Researcher: The site on Alba, an archaeal DNA/RNA-binding protein, poses a problem of mixed chemistry. Its helices expose nonpolar side chains among polar ones, with lysines in the adjoining loops, and a 73-residue minibinder has to accommodate them all.

The target sequence is: MSKTLPETEIDDGFEDEEPAPNIVRIGKKPTMNYVVACVTLFNTGVPDVMVRARGQSINKAVETVEMLRRAFFKNVQIHLVNIGTEEVQREDGSIASLSTIEITLGN

The starting binder is: NSNMTKEEALKEMEKIQKKKQELEQKLIEVYNIQQNEELSEEEEKEKSRELEKLGKQFIKLSDEYDKLERMLQ

Here is the predicted structure of the unmutated complex.
């Protein structure tokens, strides 16, 4: 019987090595989920929250930040916007390049 | 509709802010259920739909607050 669990994240080592509780990664859920994630983090007292997205999620990241600032935290500042490119491995082993955005918000 | 006094506008803004605080608490509560509990696919979609509904109400109140605030400036 085997009890080994192959639970190591093997993509590129960045993601599994640096958990950052103040980062909101934009995924497939509706925008309001990510807005509330940011609200929840700021309510814990962290000074900064980073909204991170890649590929088709970049539009949603911008929408999340604007909705947060417009309605929830009007005095939130955008400290930094980083754009870039990330290489990801598809299931067939091929490499795709995705555009990225990281938006750092300060309260 | 628009000859509200400054005092009336400030009172309405305070009422809206209190309601926004209540909605924010509900939003956080629903979000925490989504994050911390095991939900079926249907329950997950229901919680996301609830967040969208509450969020729309919150944004509408925020827009009303902003309108009143601009009238006072």
């Amino acid at each position: 019987m085997s009890k080994t669990l192959p639970e190591t994240e093997i993509d590129d080592g960045f993601e599994d090595e640096e958990p950052a509780p103040n980062i909101v990664r934009i995924g497939k859920k509706p925008t309001m989920n990510y807005v509330v994630a940011c609200v929840t983090l700021f309510n814990t007292g962290v000074p900064d929250v980073m909204v991170r997205a890649r590929g088709q999620s970049i539009n949603k990241a911008v929408e999340t930040v604007e909705m947060l600032r417009r309605a929830f935290f009007k005095n939130v500042q955008i400290h930094l916007v980083n754009i870039g490119t990330e290489e990801v491995q598809r299931e067939d082993g091929s490499i795709a390049s995705l555009s990225t955005i990281e938006i750092t918000l300060g309260n | 509709n628009s000859n509200m006094t400054k005092e009336e506008a400030l009172k309405e803004m305070e009422k809206i802010q209190k309601k926004k605080q209540e909605l924010e608490q509900k939003l956080i509560e629903v979000y925490n259920i989504q994050q911390n509990e095991e939900l079926s696919e249907e329950e997950e979609k229901e919680k996301s739909r609830e967040l969208e509904k509450l969020g729309k109400q919150f944004i509408k109140l925020s827009d009303e607050y902003d309108k009143l605030e601009r009238m006072l400036q």

How does the binder sit, and on what evidence?

Modeller: All the structures and effects here come from computation, not from experiment. The binder's first helix lies along target V36, A37, V39 and N43. Its second runs from target K29 and P30 past M67, A71 and F72 to K74. Each mutant is compared with the parent sequence, meaning the best design so far.

Researcher: What happens with K20F and G55Y in the binder?

Modeller: The predicted effect is strongly negative. Binder K20 on the first helix only grazes target A71, and G55 on the second grazes target M32. With both rings added, the binder has no reliable placement. Tyrosine may need room that glycine leaves free, but either change could be responsible.

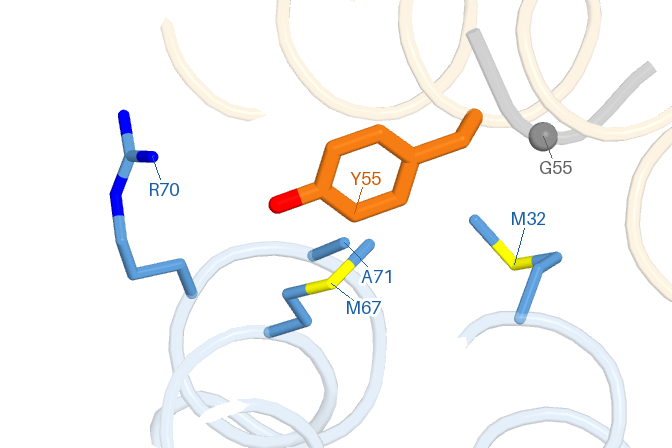
Binder change G55Y is shown with target M32, M67, R70 and A71, with the old side chain in gray, the new one in orange and target residues in blue. The close-ups each come from a single predicted structure, whose polar contacts are dashed; the text goes by what most predictions agree on, which may be fewer bonds.

Researcher: And E44R, on the binder's second helix?

Modeller: The modelled interaction gets weaker. Binder E44 forms a salt bridge with target K29, whereas arginine finds no lasting partner. Reversing the charge probably replaces attraction to the lysine with repulsion.

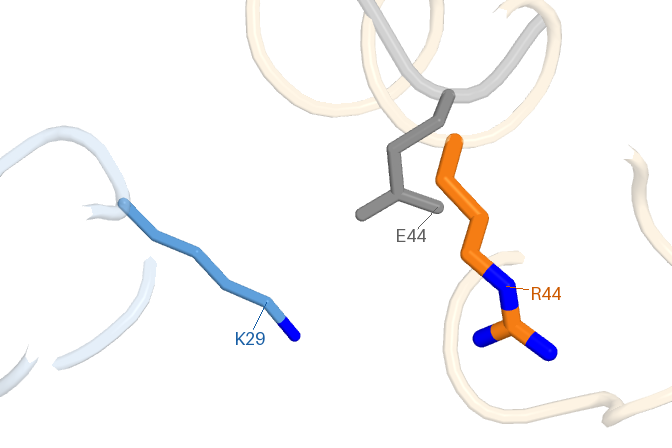
Binder change E44R is shown with target K29.

Researcher: What about L27I with Y31A, both on the first helix?

Modeller: That pair is predicted to be highly deleterious. In the parent, binder L27 rests against target V36 and F72, and Y31 covers target V36 and A37. The mutant's position on the target is uncertain. Isoleucine branches closer to the backbone and alanine removes a whole ring, so either could spoil the nonpolar fit.

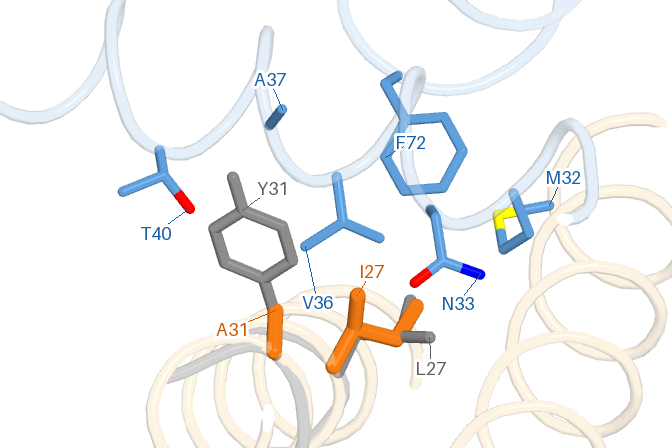
Binder changes L27I and Y31A, laid onto the parent's pose, are shown with target M32, N33, V36, A37, T40 and F72.

Researcher: How do I28S and F58W fare together?

Modeller: They make the modelled interaction much weaker. Binder I28, on the first helix, brushes target V36, V39, T40 and N43, and serine keeps no consistent contact. On the second helix, tryptophan retains the contacts of F58 with target A71 and F72 and adds a hydrogen bond to the A71 backbone. Lost nonpolar surface or the larger ring might outweigh that bond.

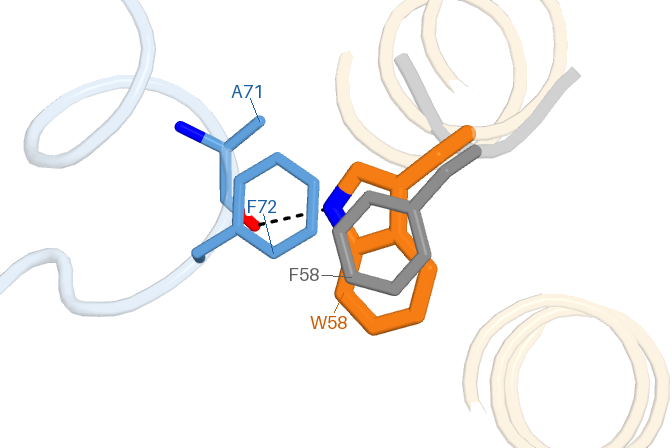
Binder change F58W is shown with target A71 and F72.

Researcher: What does M71Q do, near the end of the binder?

Modeller: It is predicted to be neutral. Neither methionine nor glutamine engages the target from there, so the parent sequence stays.

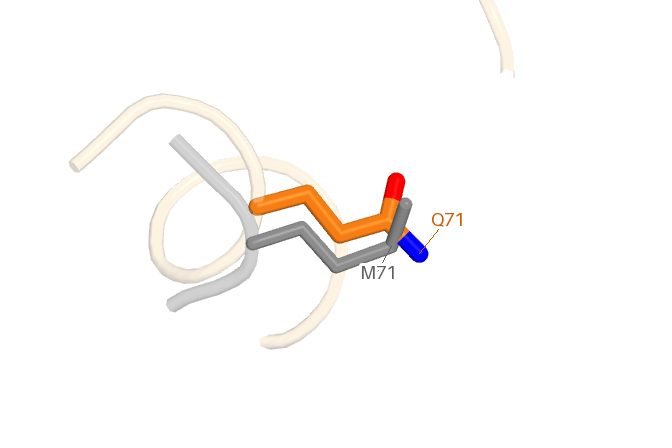
Binder change M71Q is shown, with no target residue close enough to draw.

Researcher: And L51A with G55V, along the second helix?

Modeller: The predicted effect is large and negative. Binder L51 lies against target N33 and G55 just reaches target M32, but the mutant cannot be placed with confidence. Alanine may leave a gap, or valine may crowd the target. Crowding would also fit the tyrosine mutant, though position 55 changes alone in neither.

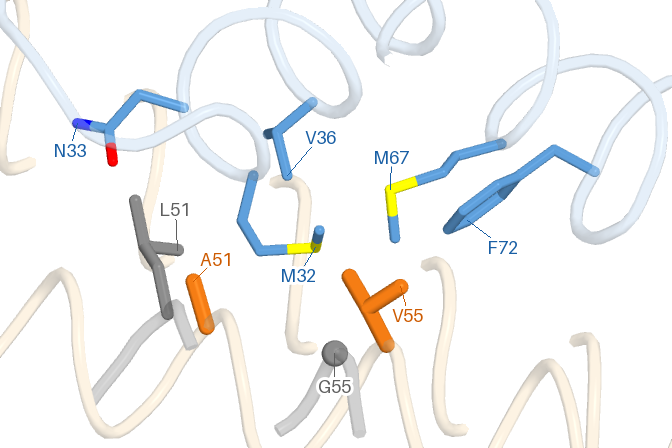
Binder changes L51A and G55V are shown with target M32, N33, V36, M67 and F72.

Researcher: What comes of Y31H with S48D?

Modeller: The modelled interaction gets stronger, and both changes enter the parent sequence. Histidine keeps the tyrosine's contacts with target V36 and A37 and also meets T40. On the second helix, aspartate stays against target P30, as serine does, and adds a hydrogen bond to target N33. Elsewhere, binder Q34 loses its hydrogen bond to N33, while binder I28 settles against target V39.

A compact ring may suit position 31, and an acid may suit the neighbourhood of target K29, but the credit cannot be divided.

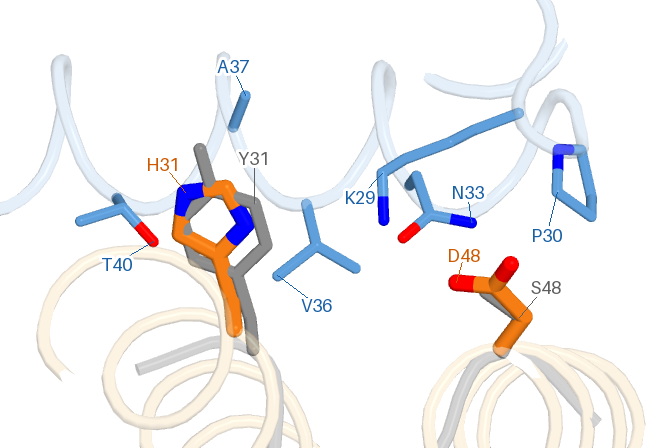
Binder changes Y31H and S48D are shown with target K29, P30, N33, V36, A37 and T40.

Researcher: On that parent, what does E44K do?

Modeller: Its predicted effect is negative. The salt bridge from binder E44 to target K29 disappears, and lysine makes no stable contact in its place. Arginine behaves the same way, which suggests that charge matters here more than shape.

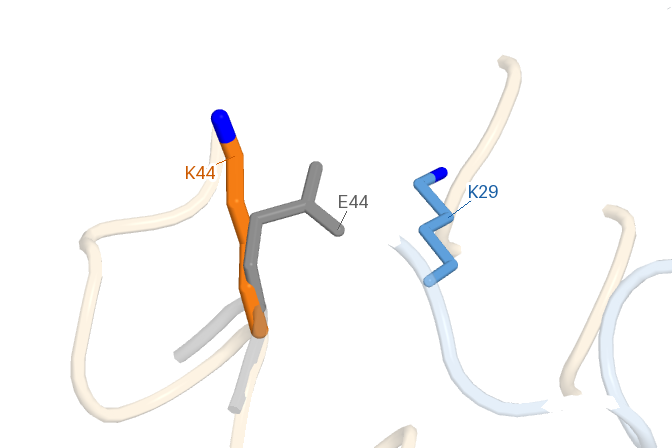
Binder change E44K is shown with target K29.

Researcher: What about I28D with F58Q?

Modeller: This mutant is predicted to be deleterious. Binder I28 touches target V39 and N43, while aspartate instead hydrogen bonds to target T40. Glutamine keeps the contact of F58 with target F72, and also touches A71 and hydrogen bonds to its backbone. Binder I59 loses target M67. Polar groups must shed water to enter an interface, so the new bonds may not repay the loss of hydrophobic side chains.

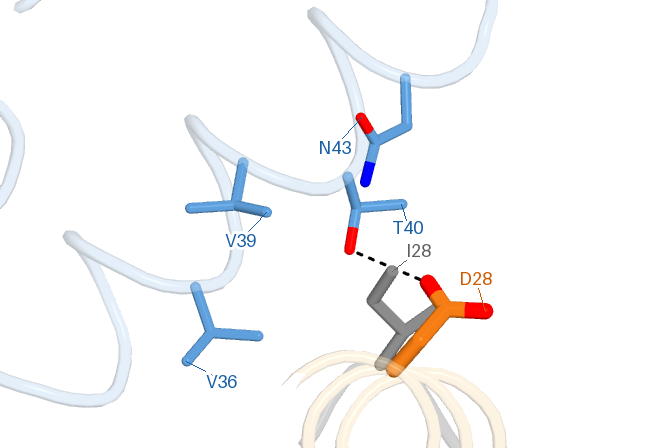
Binder change I28D is shown with target V36, V39, T40 and N43.

Researcher: And L27K with F58Y?

Modeller: Here the modelled interaction gets far weaker. Binder L27 and F58 both meet target F72 in the parent, with L27 also against V36, whereas the mutant has no dependable binding position. Adding a charge and a hydroxyl to this nonpolar cluster is plausibly costly, though their separate effects are unknown.

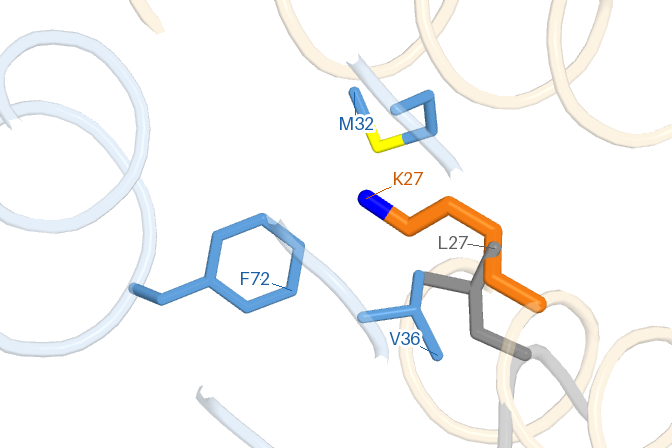
Binder change L27K is shown with target M32, V36 and F72.

Researcher: How does D66E fare, on the second helix?

Modeller: The predicted effect is negligible, and the parent keeps D66. Both acids form a salt bridge with target K74. The longer glutamate also leans against that lysine, and binder I28 gains contact with target T40, without a clear benefit. Either length appears able to deliver the charge.

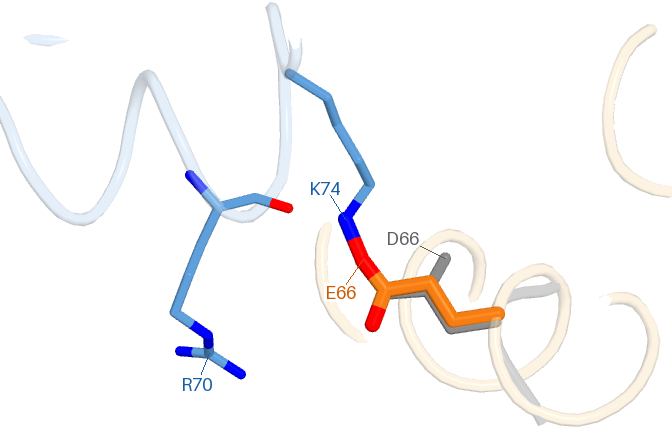
Binder change D66E is shown with target R70 and K74.

Researcher: What happens with E24M, on the first helix?

Modeller: It is predicted to be beneficial, so M24 joins the parent sequence. Glutamate touches target V39 and hydrogen bonds to target N43, while methionine keeps only the V39 contact. Binder I28 also gains target T40, and binder I59 gains target F72. A flexible, uncharged side chain probably suits the valine better than a carboxylate does, even at the price of a hydrogen bond.

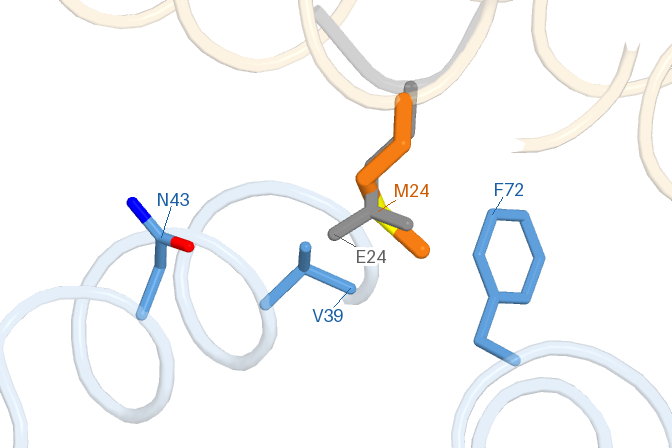
Binder change E24M is shown with target V39, N43 and F72.

Researcher: And K67A in the binder?

Modeller: The modelled interaction stays about the same, and the change is not kept. Neither lysine nor alanine at this second-helix position has a regular partner on the target.

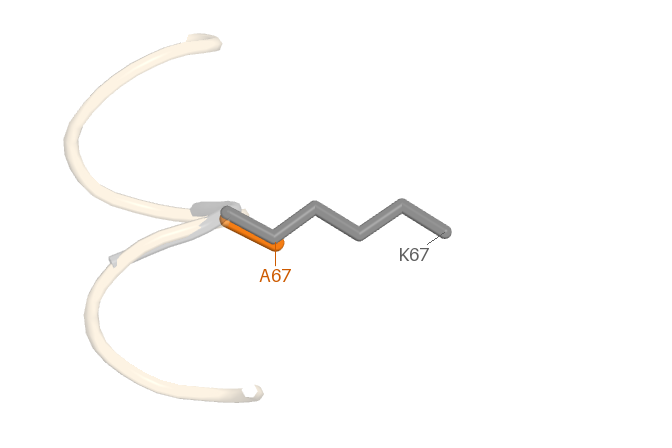
Binder change K67A is shown, with no target residue close enough to draw.

Researcher: What about D63S, a turn earlier on that helix?

Modeller: This change is predicted to be neutral, leaving the parent as it is. Binder D63 forms a salt bridge with target R70 in the starting design, but it has no persistent contact in the current parent, and neither does serine. There is apparently little to lose.

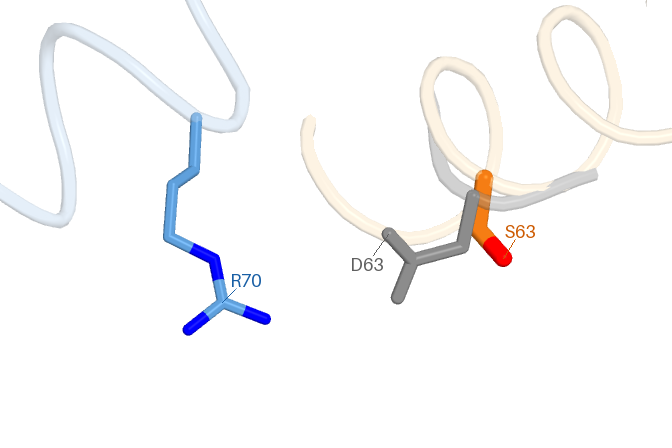
Binder change D63S is shown with target R70.

Researcher: What does M24F do?

Modeller: It makes the modelled interaction weaker. Binder M24 touches target V39, and phenylalanine extends that to N43 and F73. Binder F58 gains target A71, but binder I59 loses target M67. The contacts alone do not explain the decline. Perhaps the rigid ring shifts the fit, where methionine can adapt.

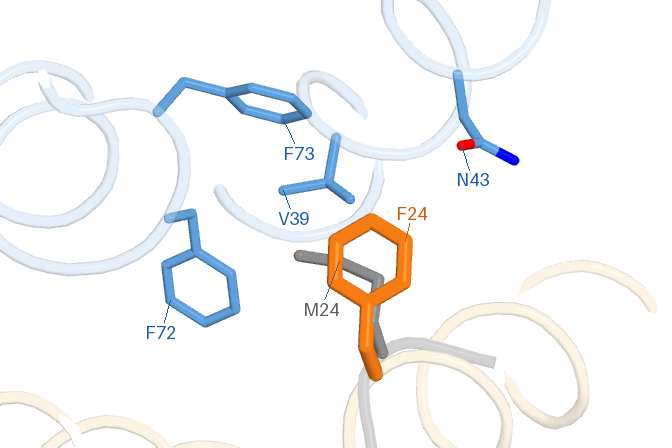
Binder change M24F is shown with target V39, N43, F72 and F73.

Researcher: And L27E with I28G?

Modeller: The predicted effect is severely negative. Glutamate still meets target V36, as binder L27 does, but puts a charge against a nonpolar group. Binder I28 spans target V39, T40 and N43, whereas glycine only skims T40 and tends to loosen helices. Binder E44 moves against target K29, and binder I59 loses target M67. Either change could account for the damage.

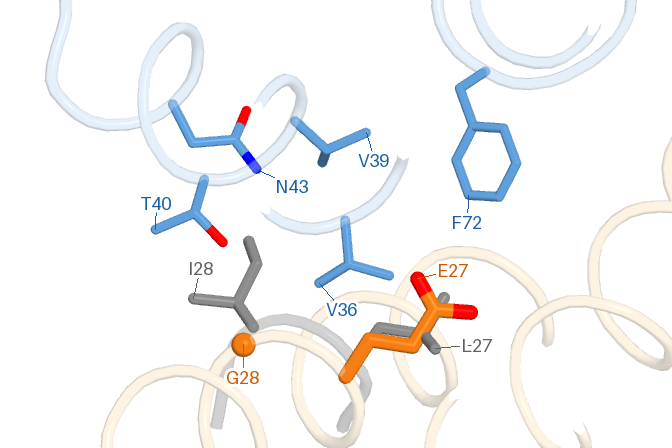
Binder changes I28G and L27E are shown with target V36, V39, T40, N43 and F72.

Researcher: Which design comes out best overall?

Modeller: The one carrying E24M, Y31H and S48D. Its modelled interaction is stronger than the starting design's, and its interface is predicted with confidence.

Its sequence is: NSNMTKEEALKEMEKIQKKKQELMQKLIEVHNIQQNEELSEEEEKEKDRELEKLGKQFIKLSDEYDKLERMLQ

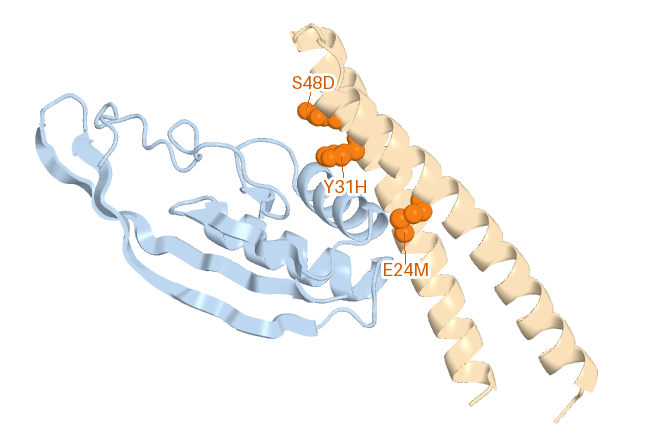
The whole final complex is shown with the target in pale blue, the binder in pale orange and side chains that differ from the start as orange spheres.

Researcher: So what does this target want from a binder?

Modeller: The predictions favor a largely nonpolar centre with acids at either end. On the binder's first helix, M24, L27, I28 and the H31 ring cover target V36, A37, V39 and T40. Position 24 does better with flexible methionine than with glutamate or phenylalanine. On the second helix, binder L51 meets target N33 and V36, while F58 and I59 meet target F72, with I59 also against M67.

At one end, binder E44 and D48 form salt bridges with target K29. At the other, either acid at binder position 66 pairs with target K74, and binder S62 hydrogen bonds to that lysine and to the A71 backbone. Binder positions 63, 67 and 71 tolerate the changes tried.

The predictions disfavor a positive charge at binder position 44. They also favor keeping G55 small and preserving L27, I28, L51 and F58, although that evidence comes only from paired changes. An extra hydrogen bond or a larger ring is not in itself enough to strengthen the modelled interaction.